Engineer: The site we face on this bacterial DUF559 domain-containing protein mixes oily side chains with acids and lysines, so an antibody must cover the former without burying the latter unpaired.

The target sequence is: MVSAEIILWSRLKNKQLKGLKFRRQYSIGNFVVDFYCPEFKLVIELDGMTHDNSENKDIKRQEFIESFGIKCLRFTNNNIYKELDKVLEFILNTLPPRPSATPPCKGGDK

The starting Fv is: VH: EVQLVESGGGVVQPGGSLRLSCAASGFTLSINRMHWVRQAPGKGLEWVSVISSVDDSTYYADSVKGRFSISRDDSKNSLYLQMNSLRTEDTALYYCAKLGFPFHPGGISPSPWLDVWGQGTTVTVSS VL: QSVLTQPPSASGTPGQRVTISCSGSSSNSEKLPINWYQQLPGTAPKLLIYSNNKRPSGVPDRFSGSKSGTSASLAISGLQSEDEADYYCAAIDFNTGGVFGGGTKLTVL

In silico complex, binder last:
């Protein structure tokens, strides 16, 4: 079975998603995130299948990353296995409006 | 406010061509799945075409495949339907519509639905 | 290709309960949830039911939906004159588009 990280990367690599550049296994301070888009300061993370005491560490890790003005999105492996194109559309709809005068995008960040 | 406004309908002879337009306001059209749906006079709704938000893949109903082409222009926030080799059975009110879905990153999302519709533009194919 | 079959018409009197059926004929119609749309005369369709049995905000609870296998049903209890409309079931795949039923014209007597 192909991992969810490999599946998502196959759709993000080489600027395939509307020309966005993503990097894998990117370091932000002491943390390594699964995917990072520098243009929009967007981190994408996939939840593993097992965690112990990870809720507090996830909160602190996310707060640290967000202190740099970085937005974090988190998806389950099932989101990738069963709903990949919905994940990709969600990522696109999370991005802020472009600076060059395209029509405004309703719905913004949450 | 989210709106879709169709235009470009008219009267055309069989074998002719028309290009329908759909202007979006209040949202970015290119990052949403966009559909065309038609309704013949006194008849039901018929799905026509969809264009992907992520890779520009296109799909068509069998009744229009090879004759119709869906596209969009990001700079104009507009969706198009190029209709060629028109037949009398293509006579209908043509709607554009935006696919909505309640995505939930922690689970499996419900089935999608067409959540924003325009008012439609009328195409009449008659000799 | 999938087909969704609806009766062409239905009728009832105010206060009655009316049901409108929607039958599929393929494995895709069994797997995809059913949406229902209401179309008042001269207007675009409006979502009434999604995911077989869920109501969007603003839709009265006298509208309900159900699905078992390839069969789906819209029920309208406490029928009112403003319910006179065309009703469509639909199954929509996120990637490849969808199919509508043939529609049911509901007449309130």
């Amino acid at each position: 079975m192909v991992s969810a990280e490999i599946i998502l990367w196959s759709r993000l690599k080489n600027k395939q998603l509307k020309g966005l550049k993503f990097r894998r296994q990117y370091s932000i301070g002491n943390f390594v995130v699964d995917f990072y888009c520098p243009e929009f300061k967007l981190v994408i993370e996939l939840d593993g299948m097992t965690h112990d005491n990870s809720e507090n560490k996830d909160i602190k890790r996310q707060e640290f990353i967000e202190s740099f003005g970085i937005k974090c999105l988190r998806f389950t492996n099932n989101n990738i296995y069963k709903e990949l194109d919905k994940v990709l559309e969600f990522i696109l709809n999370t991005l802020p409006p472009r600076p060059s005068a395209t029509p405004p995008c309703k719905g913004g960040d949450k | 406010e989210v709106q879709l406004v169709e235009s470009g309908g008219g009267v055309v002879q069989p074998g002719g061509s028309l290009r329908l337009s759909c202007a979006a306001s209040g949202f970015t059209l290119s990052i949403n799945r966009m559909h065309w749906v038609r309704q013949a006079p006194g008849k039901g709704l018929e799905w026509v075409s969809v264009i992907s938000s992520v890779d520009d893949s296109t799909y068509y109903a069998d009744s229009v495949k090879g004759r119709f082409s869906i596209s969009r222009d990001d700079s104009k926030n507009s969706l198009y339907l190029q209709m060629n080799s028109l037949r009398t059975e293509d006579t209908a009110l043509y709607y554009c519509a935006k696919l909505g879905f309640p995505f939930h990153p922690g689970g499996i999302s419900p089935s999608p639905w067409l959540d924003v519709w325009g008012q439609g533009t009328t195409v009449t194919v008659s000799s | 290709q999938s087909v969704l079959t609806q009766p062409p018409s239905a009728s009832g009197t105010p206060g009655q309960r009316v049901t409108i059926s929607c039958s599929g004929s393929s494995s895709n119609s069994e797997k995809l949830p059913i949406n229902w749309y209401q179309q008042l005369p001269g207007t675009a369709p409006k979502l009434l039911i999604y995911s077989n049995n869920k109501r969007p905000s603003g839709v009265p609870d006298r509208f309900s939906g159900s699905k078992s296998g390839t069969s789906a049903s819209l029920a309208i209890s406490g029928l009112q004159s403003e319910d006179e409309a065309d009703y469509y079931c639909a199954a929509i795949d996120f990637n490849t588009g969808g199919v509508f039923g043939g529609g049911t014209k509901l007449t309130v007597l």

Analyst: All structures and binding changes here are computed, not measured. HC and LC mark the antibody's heavy and light chains, unmarked residues belong to the target, and numbering is sequential along each chain. The site centres on a helix bearing Asp85, Lys86 and Glu89 among Leu88, Phe90 and Leu92.

Engineer: Would swapping the starting design for HC F103N improve our hit?

Analyst: No, it's predicted to be a lateral change, so we keep the start as the working design. HC Phe103, in CDR-H3, rests against Phe75, Asn79, Glu83, Lys86, Val87 and Phe90, while asparagine makes no lasting contact. The antibody shifts, losing some contacts but gaining hydrogen bonds from HC Asn32 to Asn93 and HC Ser52 to Glu89, which may compensate.

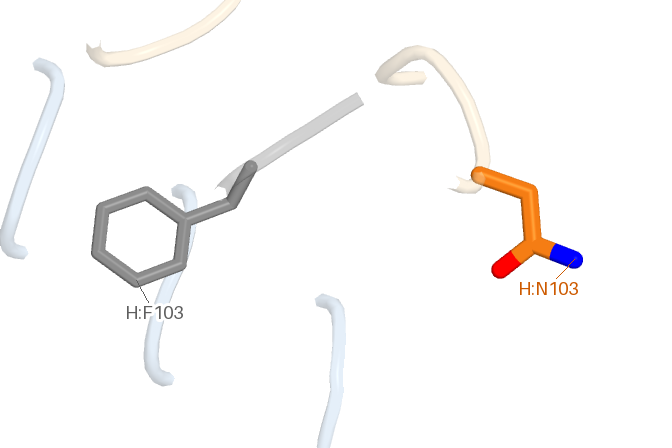
HC F103N, with the old binder laid onto the new pose, the old side chain gray and the new orange; target residues, blue in close-ups, are too distant to appear. Dashes in these pictures mark polar contacts in a single prediction; the text follows the consensus of the predictions, so the two can differ.

Engineer: What's the verdict on HC R33S with HC G107N?

Analyst: Strongly detrimental, by prediction. HC Arg33 in CDR-H1 forms a salt bridge with Asp85, and the backbone of HC Gly107 in CDR-H3 hydrogen-bonds to Asn79. The variant can't be placed reliably. Losing the charge or crowding the backbone bond could each be responsible.

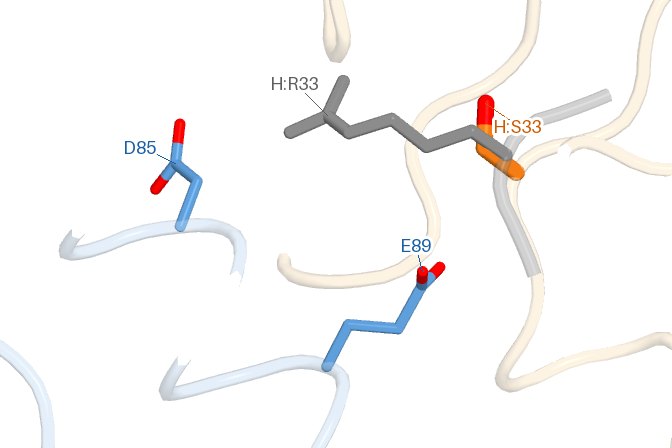
HC R33S, with target Asp85 and Glu89.

Engineer: Is HC F101Y with HC I108F worth pursuing?

Analyst: No, it's expected to bind worse. In CDR-H3, HC Phe101 lies against Lys86 and Glu89, while HC Ile108 only grazes Glu83. An added hydroxyl or ring may fit poorly there, but the variant's position is too uncertain to tell.

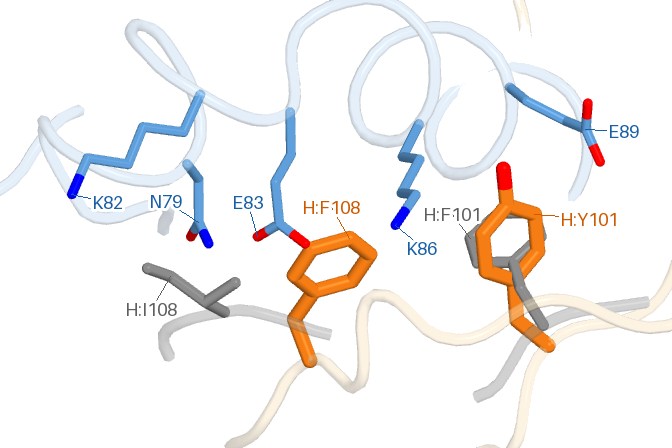
HC F101Y and HC I108F laid onto the earlier pose, with target Asn79, Lys82, Glu83, Lys86 and Glu89.

Engineer: Would HC F101M with HC P105D improve on the working design?

Analyst: No, it's a large predicted setback. It removes both the HC Phe101 ring and the CDR-H3 proline that leans on Phe75, and no dependable pose emerges. Aspartate would be a poor partner for that nonpolar ring, though its effect isn't isolated.

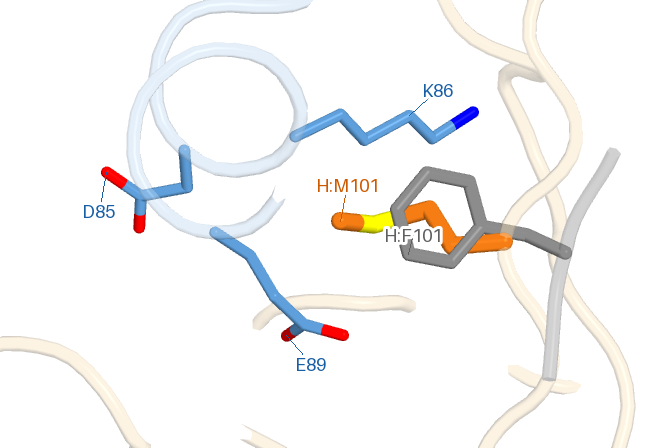
HC F101M laid onto the earlier pose, with target Asp85, Lys86 and Glu89.

Engineer: Your verdict on HC P105L with HC G107D?

Analyst: Detrimental in the prediction. The original residues meet Phe75 and Asn79, and the new contacts are unresolved. Leucine stays nonpolar, but proline restricts a backbone and glycine permits unusual turns, so replacing them may reshape the loop.

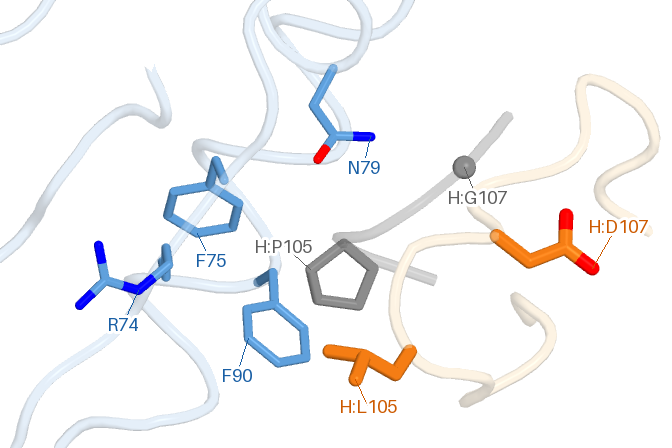
HC P105L and HC G107D laid onto the earlier pose, with target Arg74, Phe75, Asn79 and Phe90.

Engineer: Is HC S53Y worth pursuing for binding?

Analyst: No, it's predicted to bind far worse. HC Ser53 in CDR-H2 sits against Glu89 and hydrogen-bonds to it, while its backbone bonds to Lys18. The tyrosine variant finds no convincing placement, which suggests too little room for a ring.

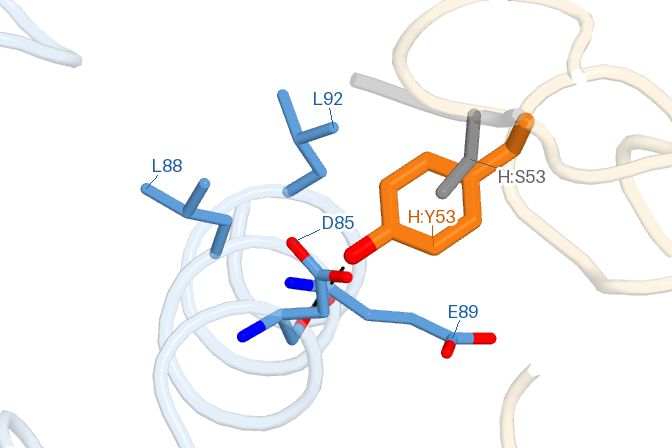
HC S53Y, with target Asp85, Leu88, Glu89 and Leu92.

Engineer: Would switching to HC P105N with HC S109E help?

Analyst: No, that's a computed setback. HC Pro105 touches Phe75, and HC Ser109 in CDR-H3 bonds to Glu83 through both backbone and side chain. The new arrangement is uncertain, but glutamate could repel Glu83, and asparagine offers Phe75 less nonpolar surface.

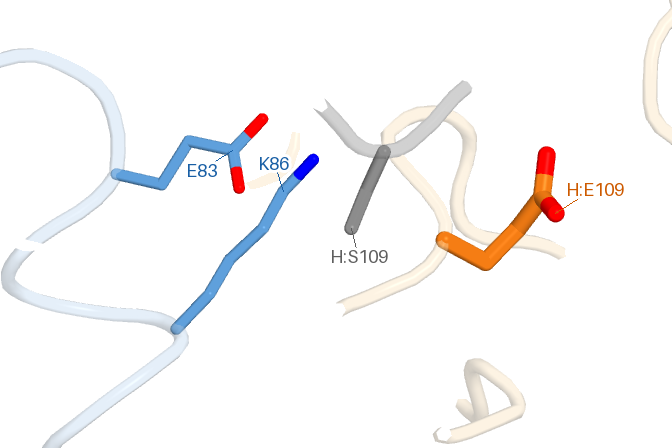
HC S109E, with target Glu83 and Lys86.

Engineer: And the verdict on HC S53E?

Analyst: Heavily detrimental, as modelled. Serine's hydroxyl can donate a hydrogen bond to Glu89, whereas glutamate brings a longer side chain and a like charge. Crowding and repulsion are both plausible, though there's no trustworthy pose to check.

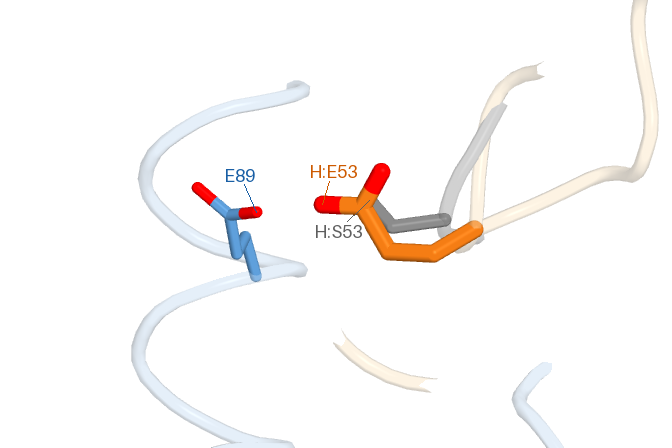
HC S53E, with target Glu89.

Engineer: Is HC F101R with HC P105T worth following up?

Analyst: No, predicted binding is far worse. Nonpolar surfaces facing Lys86, Glu89 and Phe75 give way to more polar ones, and the complex is poorly defined. Arginine might pair with Glu89, but it could also repel Lys86, and the lost proline confounds the result.

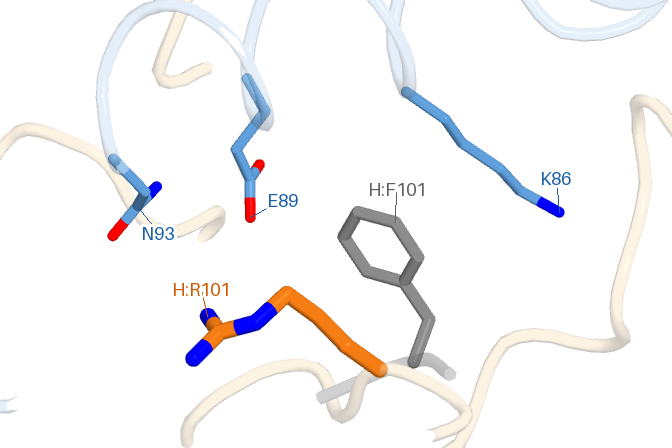
HC F101R laid onto the earlier pose, with target Lys86, Glu89 and Asn93.

Engineer: Would swapping the working design for HC G100F improve our hit?

Analyst: Yes, it's a predicted improvement, and it becomes the working design. Neither glycine nor phenylalanine at this CDR-H3 position touches the target consistently, so contacts don't explain the gain. The larger, less flexible residue may steady the loop.

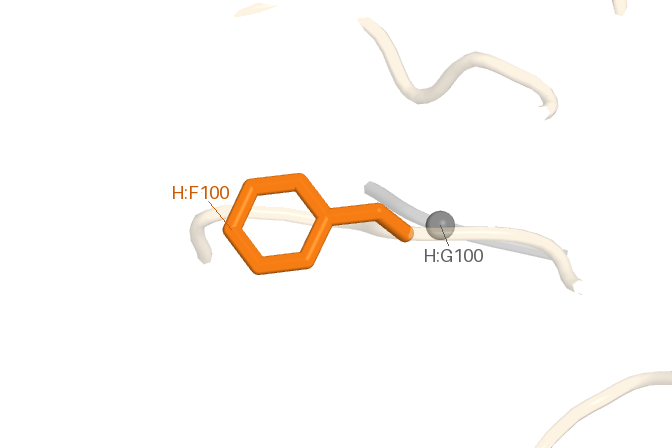
HC G100F, with no target residue near enough to draw.

Engineer: What's the verdict on HC S53V with HC V54L?

Analyst: Beneficial by prediction, and both carry forward. HC Val53 gives up serine's hydrogen bond to Glu89 but still nestles against it and keeps the backbone bond to Lys18. Given the tyrosine and glutamate trials, compactness seems to matter more than the hydroxyl. HC Leu54 keeps valine's contacts with Leu88 and Glu89 and trades Leu17 for Asp85.

Nearby, HC Arg33 leaves its Asp85 salt bridge and settles against Glu89, and HC Ser30 loses its backbone bond to Lys18. Neither substitution can take the credit alone.

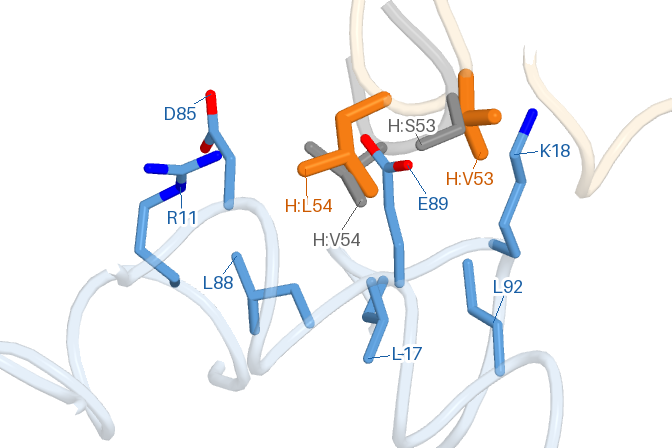
HC S53V and HC V54L, with target Arg11, Leu17, Lys18, Asp85, Leu88, Glu89 and Leu92.

Engineer: Is HC L54F with HC P105G worth pursuing?

Analyst: No, it's expected to bind far worse. HC Phe54 adds Leu17 and Leu92 to leucine's contacts, and HC Arg33 regains its bridge to Asp85. But HC Gly105 lets go of Phe75 and only brushes Thr76 and Asn79. A looser CDR-H3 may outweigh the added packing, or the new ring may fit with strain.

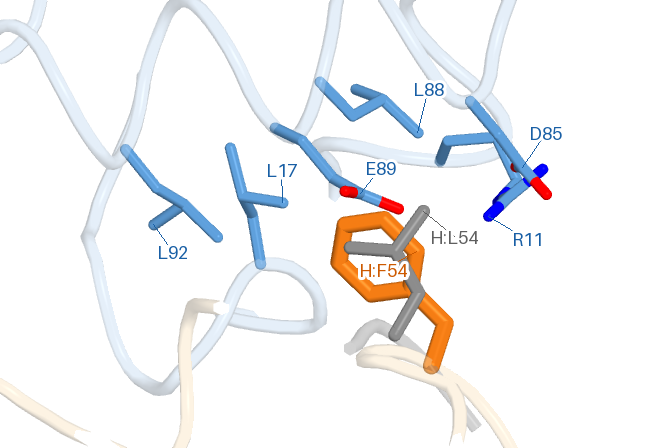
HC L54F, with target Arg11, Leu17, Asp85, Leu88, Glu89 and Leu92.

Engineer: Would HC S30T with HC R33P improve on the working design?

Analyst: No, the prediction is a major setback. In CDR-H1, HC Ser30 now only skims Lys18, while HC Arg33 forms a salt bridge with Glu89. The variant has no reliable placement. Proline removes the charge and constrains the backbone, making it the likelier cause, though the trial doesn't separate the two.

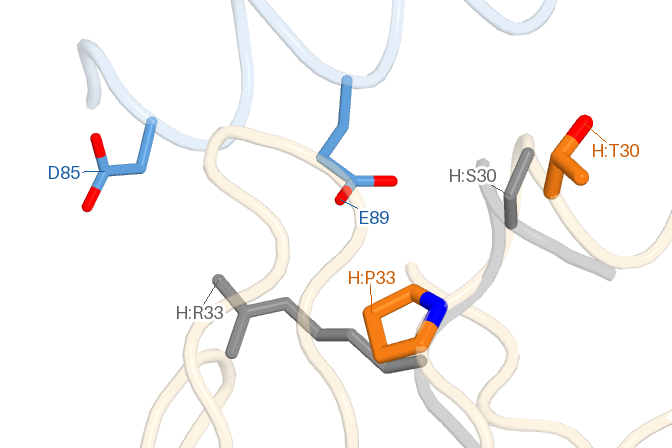
HC S30T and HC R33P, with target Asp85 and Glu89.

Engineer: Your verdict on HC P105V with LC F94Y?

Analyst: Detrimental, as computed. HC Val105 keeps the Phe75 contact and adds a backbone bond to Asn79. In CDR-L3, LC Phe94 lies across Asp85, Lys86 and Glu89, whereas tyrosine rests only on Lys86 and hydrogen-bonds to Glu89. HC Arg33 also loses its packing against Glu89. New hydrogen bonds must repay the cost of displacing water, and these may not cover the lost packing as well.

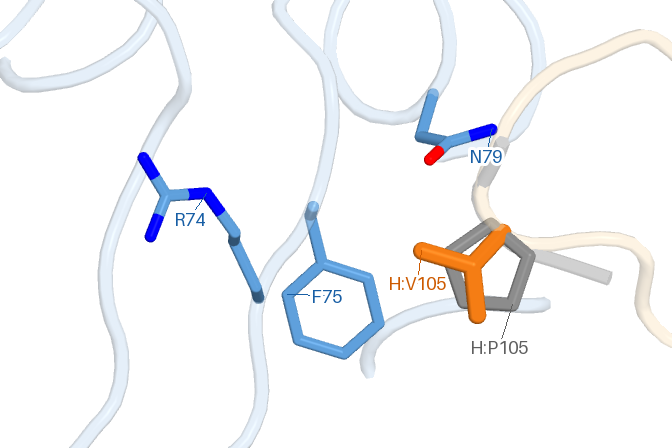
HC P105V, with target Arg74, Phe75 and Asn79.

Engineer: Is HC I31Y with HC D56G worth pursuing?

Analyst: Yes, it's predicted to bind better, and both join the working design. In CDR-H1, HC Ile31 lies against Leu92 and Asn93. Tyrosine keeps the backbone bond to Asn93, spreads over Lys18, Leu92 and Leu95, and hydrogen-bonds to Arg98, so a ring with a polar tip seems to suit this mixed patch. HC Asn32 gains a bond to Asn93, while HC Arg33 loses its packing against Glu89.

In CDR-H2, HC Asp56 has already lost its initial salt bridge to Lys18, and glycine makes no lasting contact either. It could still help through loop shape, so the gain belongs to the pair.

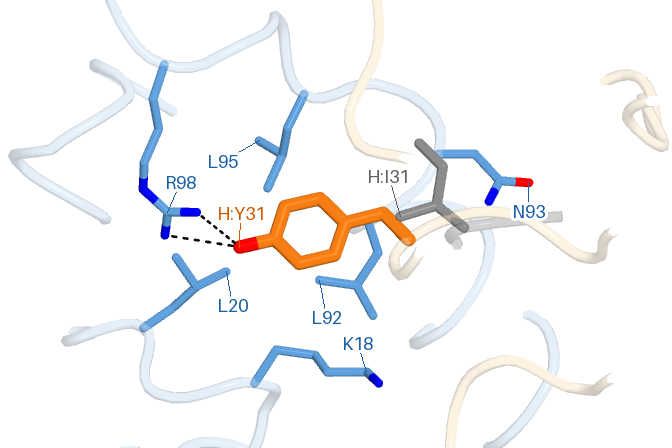
HC I31Y, with target Lys18, Leu20, Leu92, Asn93, Leu95 and Arg98.

Engineer: Would swapping in HC F103W improve our hit?

Analyst: No, it's a lateral change in the prediction, so phenylalanine stays. HC Phe103 now touches Phe75 and Phe90, and tryptophan adds Asn79, Lys86 and Val87. The larger ring fits, but wider contact brings no clear advantage.

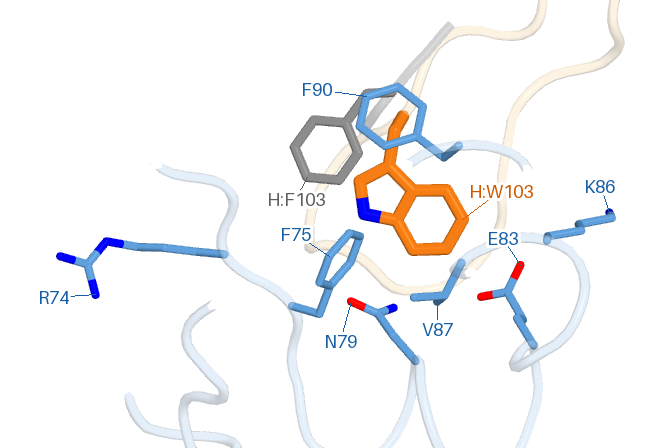
HC F103W, with target Arg74, Phe75, Asn79, Glu83, Lys86, Val87 and Phe90.

Engineer: Which design comes out best overall?

Analyst: The one carrying HC I31Y, S53V, V54L, D56G and G100F, with LC unchanged. It's predicted to bind far better than the start, and its interface is modelled with confidence.

Its sequence is: VH: EVQLVESGGGVVQPGGSLRLSCAASGFTLSYNRMHWVRQAPGKGLEWVSVISVLDGSTYYADSVKGRFSISRDDSKNSLYLQMNSLRTEDTALYYCAKLFFPFHPGGISPSPWLDVWGQGTTVTVSS VL: QSVLTQPPSASGTPGQRVTISCSGSSSNSEKLPINWYQQLPGTAPKLLIYSNNKRPSGVPDRFSGSKSGTSASLAISGLQSEDEADYYCAAIDFNTGGVFGGGTKLTVL

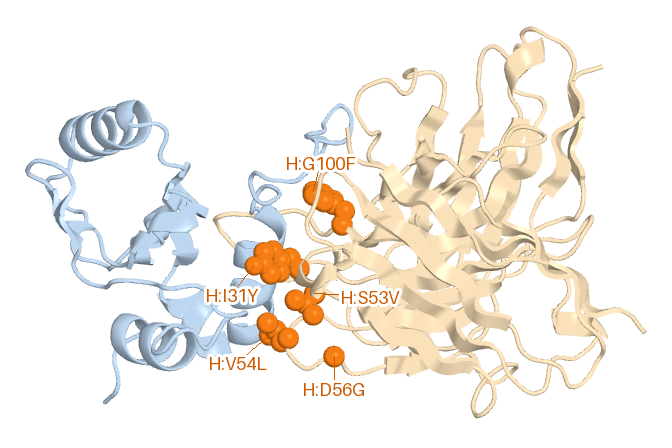
The whole final complex, with the target pale blue, the binder pale orange and the side chains that differ from the start as orange spheres.

Engineer: So what does this target want from a binder?

Analyst: The predictions favor surrounding Glu89 with nonpolar side chains and a countercharge: compact HC Val53, aliphatic HC Leu54, aromatic LC Phe94 and positive HC Arg33. Near Leu92 and Arg98 they favor HC Tyr31, seen only together with HC Gly56. In CDR-H3, HC Phe101 and HC Phe103 cover Phe90, the latter also reaching Phe75, and the HC Ser109 backbone holds Glu83. HC Phe100 helps without steady contact, while HC position 103 tolerates both asparagine and tryptophan.

They disfavor bulky or acidic residues at HC position 53. Every variant replacing HC Arg33, HC Phe101, HC Pro105 or HC Gly107 also fares worse, though always with a second substitution, so keeping those residues is the cautious reading.